A surface that mixes charged side chains, exposed backbone and small nonpolar patches poses an awkward problem: a partner must cover the greasy parts while replacing the water it strips from the polar ones. Such a surface, on pyridoxine/pyridoxamine 5'-phosphate oxidase from Ruminiclostridium, was here paired with a 77-residue minibinder. All structures and effects on binding were computed, not measured.

Target sequence: MSIDKEEIKVYLNNSKTLALATVNEAGEPDIRTLGGYGVSGLEVYFATAKESNKVKQLESNNEVAVLFQHENQTIPDFVNVTLYGRALLTEGDDLGAGRQAILQRRPQLSSAIHNHNIYRIKTERIKVLDFKASEPAERVNTITL

Starting binder: VTEEVLLYDNPDLGVRVIARRYSPDRVDITVEYRDRDDGRWRRFVTYSLNPLPGETPEEIARFLDLGDVIAAVARRR

Structure prediction before any mutation:
Amino acid sequence: MSIDKEEIKVYLNNSKTLALATVNEAGEPDIRTLGGYGVSGLEVYFATAKESNKVKQLESNNEVAVLFQHENQTIPDFVNVTLYGRALLTEGDDLGAGRQAILQRRPQLSSAIHNHNIYRIKTERIKVLDFKASEPAERVNTITL
Amino acid sequence: VTEEVLLYDNPDLGVRVIARRYSPDRVDITVEYRDRDDGRWRRFVTYSLNPLPGETPEEIARFLDLGDVIAAVARRR
Repeated sequence: MSIDKEEIKVYLNNSKTLALATVNEAGEPDIRTLGGYGVSGLEVYFATAKESNKVKQLESNNEVAVLFQHENQTIPDFVNVTLYGRALLTEGDDLGAGRQAILQRRPQLSSAIHNHNIYRIKTERIKVLDFKASEPAERVNTITL
Repeated sequence: VTEEVLLYDNPDLGVRVIARRYSPDRVDITVEYRDRDDGRWRRFVTYSLNPLPGETPEEIARFLDLGDVIAAVARRR
């Protein structure tokens, strides 16, 4: 059954943080949380310091997974959303759009963002866990884009 | 500088992170390393952040992935 894409977009935009999984040069997973992100449709822009380890990791392997899970949820009012795709370094107009999307959520980055790399996550697949679905078989849904 | 907070200090790595508030809407977060030759602290990078009213230096620092930056500094040593 299709999941409402507008509800997904709202969910992504209302999270405090996302958890970003990357692959290092040895093929091993790495993970951290980020708050400096913005949402455009079902895609995500995030900012990261040019000095961070994830920059080299993404140069080597741009495949990512991203978990959005709101704080303080209790069963059955529990949802999380996982995006799968590739993180692309933004340039030109895409860079400007990415900065604007991020600053709409986190104006605290208005100075720092100009010295950050801005990535766009090109979303390929979305997994939604929603415990409000009464039938257990309906609690996990996947959308391929 | 109206407020200074030591956010991180690891003497074994020779890395520390200091937040300095210059105004209600400006906090600079500086990552420093200790030079092994002369023992002086040197600036690696500074990020200027723009807190919302009432945000503390600790709260605003969460918008940076300092863990990844600290690891990068330690690796270069």

At the outset, the binder's fourth strand lay against target E51, A112 and H116. The following loop and first helix gathered around target Q108, while binder D65 and D68 faced target K54. Each trial was compared with the incumbent, the best design so far, and substitutions always refer to the binder.

In silico, the first trial, F63→D with D68→Y, lowered affinity sharply. F63, in the first helix, had covered target R106, Q108 and L109, and D68, in the second, had formed salt bridges with target R32 and K54. The variant could not be placed reliably, perhaps because it gave up both a nonpolar surface and a complementary charge.

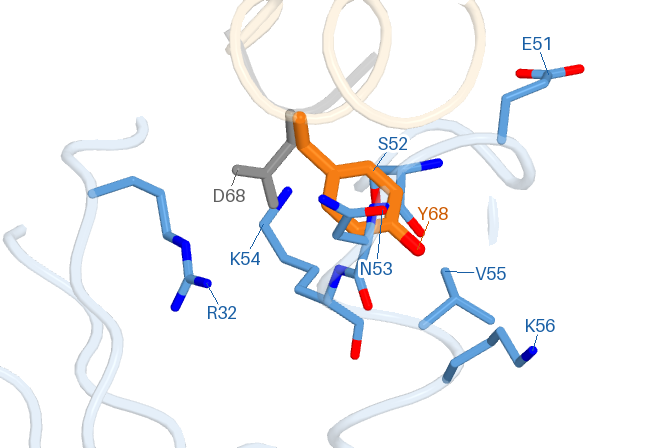
D68→Y laid onto the earlier pose near target R32 and K54, with the old side chain gray, the new one orange and target residues blue. In every panel, a dashed line is a polar contact in that particular model; a bond that most other predictions lack is treated as absent in the text.

Introducing L52→I and F63→M left predicted affinity about unchanged, and the incumbent stayed. Isoleucine in the loop still touched target Q108, and methionine reached the same residues as the ring had. Position 63 apparently could accept a flexible nonpolar side chain.

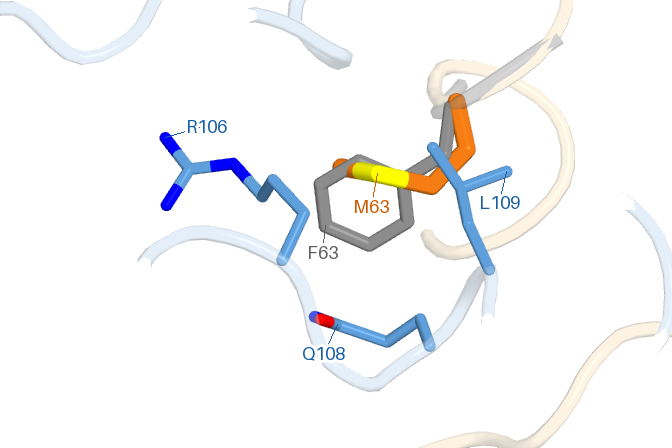
F63→M beside target R106, Q108 and L109.

With E55→P and D68→N in place, modelled binding was far weaker, and no dependable pose emerged. Proline could not reproduce the hydrogen bond from loop residue E55 to target Q108, and asparagine kept aspartate's shape without its charge. Either loss might have been responsible.

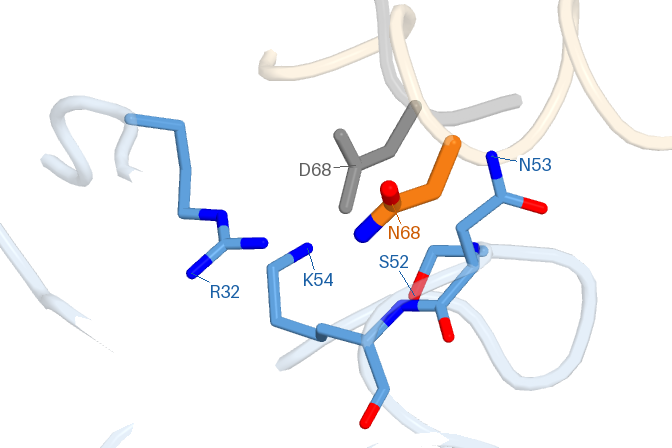
D68→N laid onto the earlier pose near target R32 and K54.

With L49→W and E55→H, the binder was predicted to grip far worse. L49, on the fourth strand, had only grazed target Q108, L109 and A112. Tryptophan may have been too bulky there, and histidine removed the acid beside Q108, but the pose was too uncertain to tell.

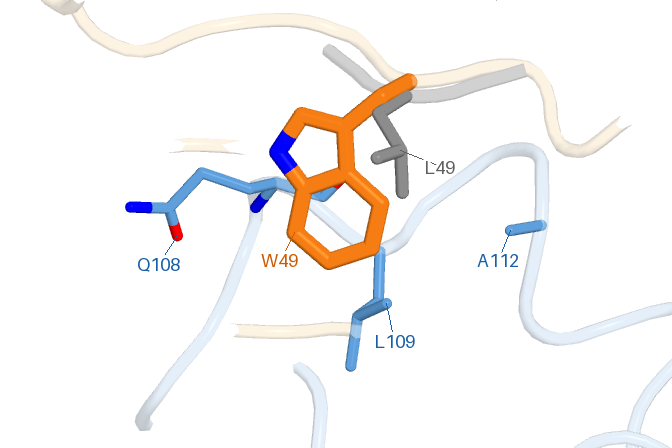
L49→W laid onto the earlier pose near target Q108, L109 and A112.

For this binder, N50→H with F63→D hindered computed binding. Histidine in the loop kept hydrogen bonds to the backbone of target Q108 and to S111, but lost the one to S110. D63 gained a salt bridge with target R106 and a backbone bond to G36, yet left Q108, suggesting that an ion pair might not repay the loss of nonpolar cover.

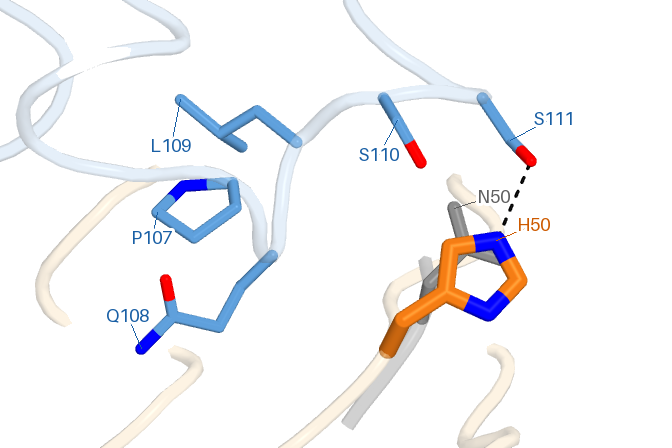
N50→H beside target Q108, S110 and S111.

In the model, E55→R with D68→Q lowered affinity steeply and left the pose unresolved. The acid that had bonded to target Q108 became a base, and the one paired with target R32 and K54 became neutral. Both substitutions plausibly made the binder less suited to a site bearing several positive charges.

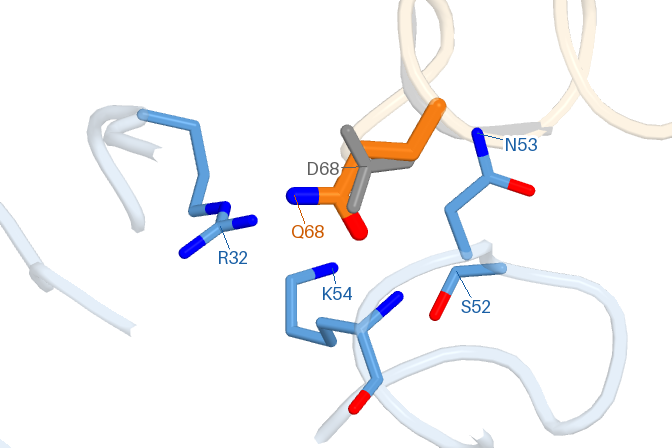
D68→Q laid onto the earlier pose near target R32 and K54.

Introducing N50→A and L64→N greatly decreased predicted affinity. Alanine retained the backbone bond to target Q108 but had no polar group for S110 or S111. Loop position 64 only brushed target H116 before and after, so the lost serine bonds offered the more visible explanation, though an effect of N64 on the fold remained possible.

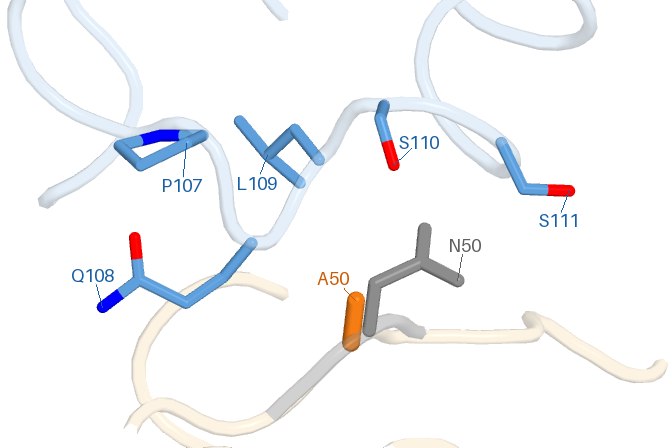
N50→A beside target Q108, S110 and S111.

With V45→K and A72→L, binding was expected to be weaker than the incumbent's. Lysine on the fourth strand added a salt bridge to target E51, and leucine on the second helix now leaned against the same residue. Binder D65 lost touch with target R32, but otherwise the contacts did little to explain the decline.

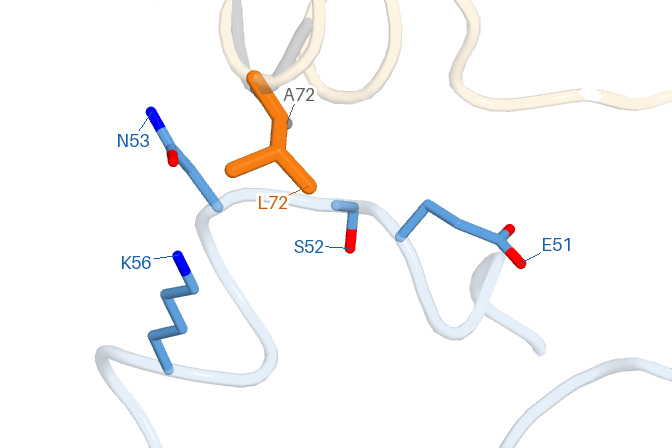
A72→L near target E51, S52 and N53.

With F44→H and N50→H, the binder gripped better in the calculation and became the incumbent. F44, on the fourth strand, had merely rested against target E51, whereas histidine formed a hydrogen bond with it, a reasonable match for a carboxylate. H50 bonded to target Q108 and S111. Binder Y47 traded target A49 and E51 for A112 and N115, and D65 gained a bond to target T48. Because N50→H had also appeared in a losing pair, its own contribution was unclear.

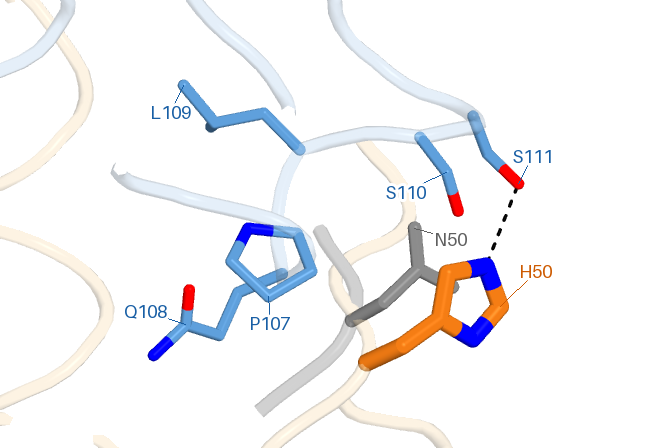
N50→H with target residues P107 to S111.

For the new incumbent, H50→E with R75→L was predicted to hinder binding. The pose changed: E50 abandoned target Q108 and S111 for R32, T33 and L34, and formed a salt bridge with K54. Position 75, on the second helix, went from marginal contact to none that persisted. The new acid seemed to have been drawn to the target's basic patch.

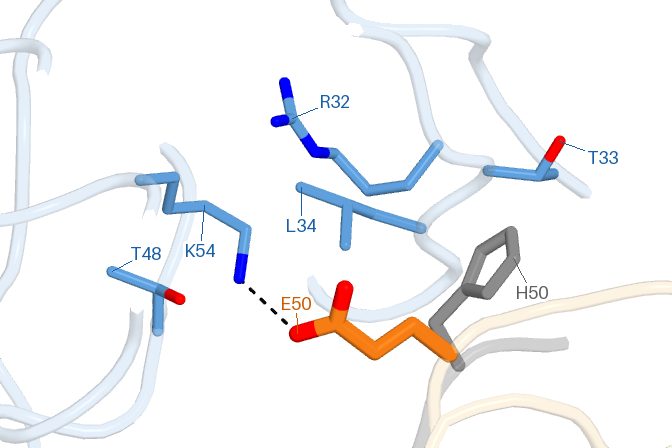
H50→E near target R32, T33, L34 and K54, with the old binder laid onto the new pose.

In silico, Y47→F with A72→R reduced affinity greatly. Phenylalanine kept tyrosine's contacts with target A112, N115 and H116 and added A49, while arginine reached the backbone of target S52. However, binder H44 lost its hydrogen bond to target E51, and D68 lost one to S52. The long arginine may have disturbed this polar cluster, although the missing hydroxyl could not be excluded.

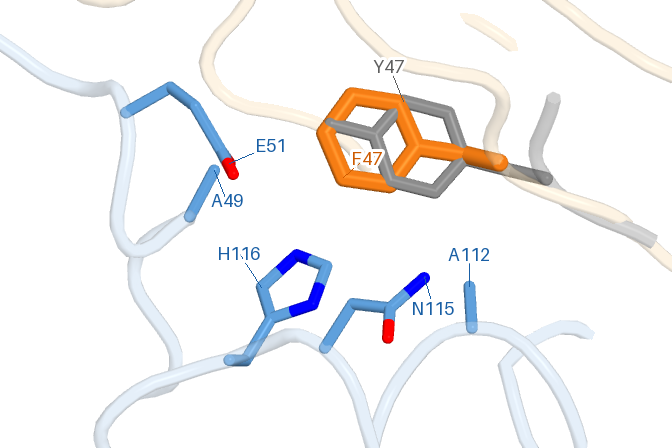
Y47→F beside target A49, A112, N115 and H116.

Introducing H50→E and F63→E decreased computed affinity. E63 stayed against target R106, Q108 and L109, but the pose changed and E50 again joined target R32, L34 and K54. The same relocation with a different companion pointed to the acid at 50 as its cause.

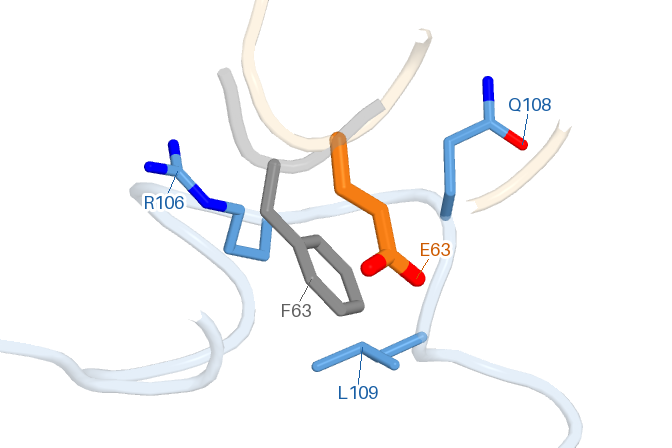
F63→E near target R106, Q108 and L109, with the old binder laid onto the new pose.

With E55→Y and F63→I in place, predicted binding was far weaker, and no trustworthy pose was found. Tyrosine removed the carboxylate beside target Q108. Isoleucine, though nonpolar, branches close to the backbone and may have lacked the reach of phenylalanine or methionine toward target R106 and L109.

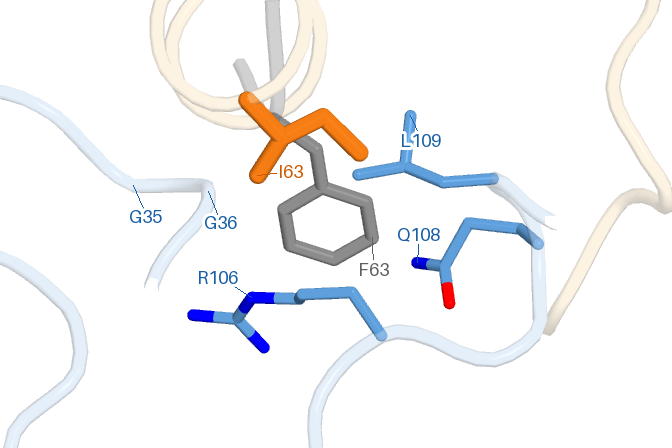
F63→I near target R106, Q108 and L109.

With D65→E and R75→K, the modelled grip was worse. Glutamate in this loop kept the hydrogen bond to target T48 and the salt bridge with K54, and touched L34, but lost the bond to the backbone of A49. K75 made no lasting contact. With charge conserved, the extra methylene at 65 was the likelier culprit.

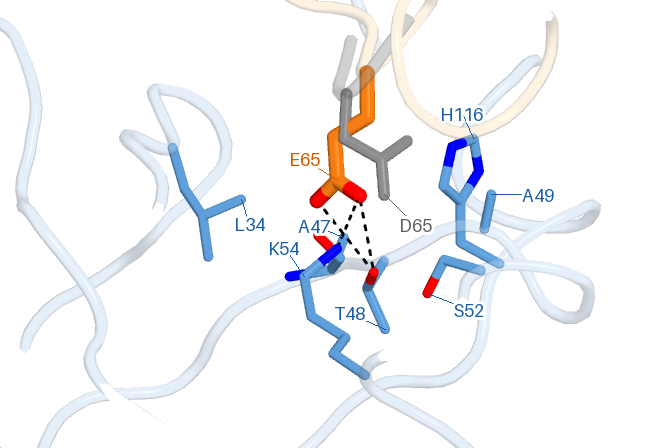
D65→E among target L34, T48, A49 and K54.

L52→M with D65→E hindered this binder's predicted binding. Methionine touched target Q108 as leucine had, while E65 again missed the backbone of target A49, and binder D68 lost its bond to target S52. The repetition suggested that this niche suited aspartate's shorter reach.

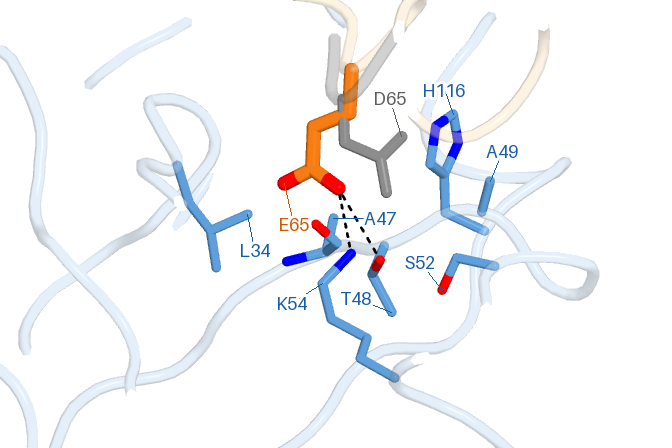
D65→E beside target T48, A49, S52 and K54.

By calculation, H50→D with L52→P lowered affinity severely. In an altered pose, D50 went to target R32, T33, L34 and K54, and proline left target Q108 for G36, A47 and L109. Shortening the acid had not prevented the shift, and proline's rigidity may have added to the cost.

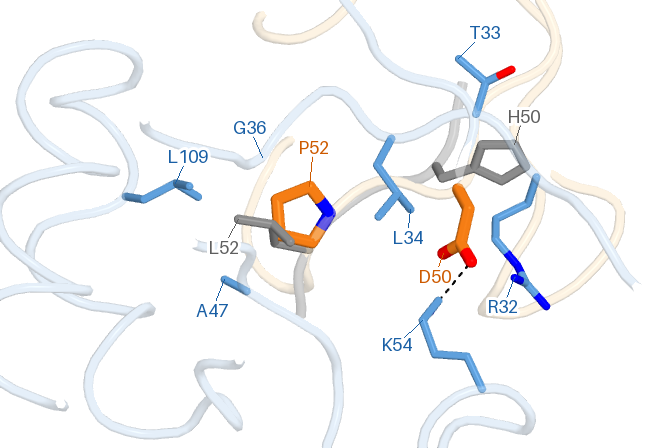
H50→D and L52→P near target R32, L34, G36, K54 and L109, with the old binder laid onto the new pose.

Introducing E55→D and R76→Y increased predicted affinity, and this variant became the incumbent. Aspartate kept the hydrogen bond to target Q108 with a shorter, less flexible side chain, and binder F63 gained a backbone bond to target G36. On the second helix, R76 had only skimmed target E51, and tyrosine made no persistent contact. The loop may have seated better, but neither substitution was tested alone.

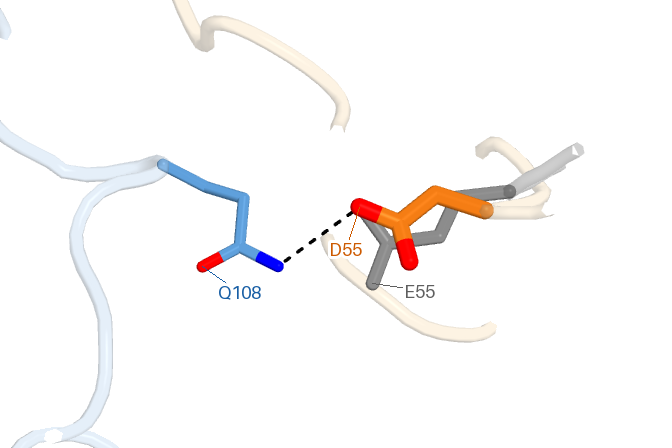
E55→D beside target Q108.

With Y47→R and A72→G, binding was expected to be far weaker. Arginine retained the contacts with target A112, N115 and H116 and added a salt bridge to E51, which glycine no longer touched. The bonds from binder H44 to target E51 and from D68 to target S52 disappeared. Arginine may have competed with H44, and glycine may have loosened the helix.

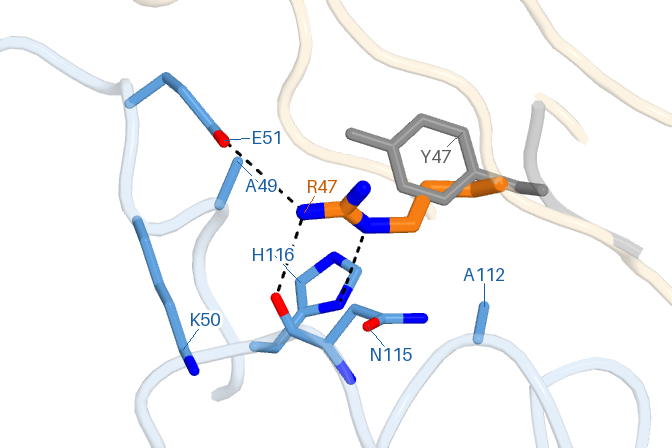
Y47→R among target E51, A112, N115 and H116.

With Y47→D and L49→I, the binder was predicted to grip far worse. Aspartate bonded to target H116 and touched A112 but no longer reached N115, while isoleucine settled against target Q108. Binder I60 lost Q108, and H44 again lost its bond to target E51. A small acid appeared a poor replacement for the broad ring.

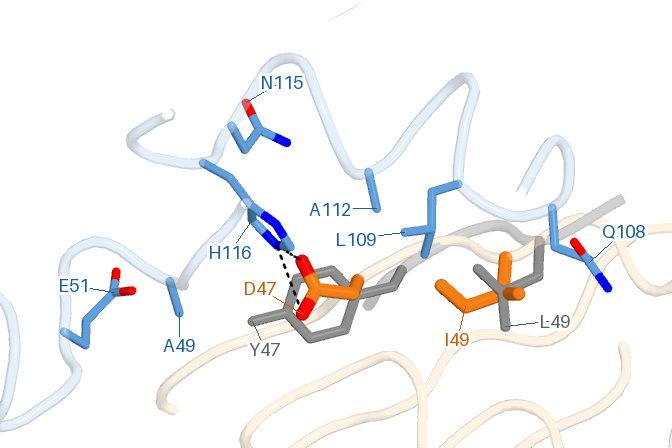
Y47→D and L49→I near target Q108, A112, N115 and H116.

The best design overall carried F44→H, N50→H, E55→D and R76→Y. Its interface was modelled with confidence, and its predicted binding was far better than the starting binder's.

Final binder: VTEEVLLYDNPDLGVRVIARRYSPDRVDITVEYRDRDDGRWRRHVTYSLHPLPGDTPEEIARFLDLGDVIAAVARYR

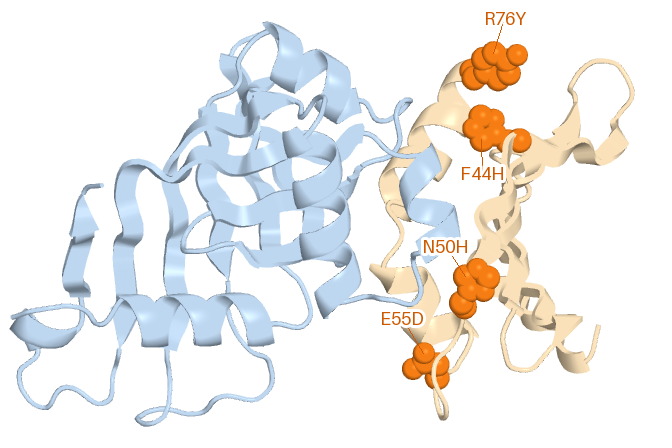
The final complex, with the target pale blue, the binder pale orange and side chains that differ from the start as orange spheres.

Although all substitutions came in pairs, the predictions favored a consistent arrangement. Around target Q108, they favored an uncharged polar residue at binder position 50 that could bond to target S111, an acid at 55, and nonpolar cover from L52, I60 and phenylalanine or perhaps methionine at 63. Toward target K54, they favored aspartates at 65 and 68, the former also reaching target T48 and A49. They favored tyrosine at 47 over target A112, N115 and H116, and histidine at 44 and alanine at 72 beside target E51. They disfavored acids at 50 or 63, lengthening D65, neutralizing D68 and replacing Y47, and new salt bridges did not help when established contacts were lost alongside them.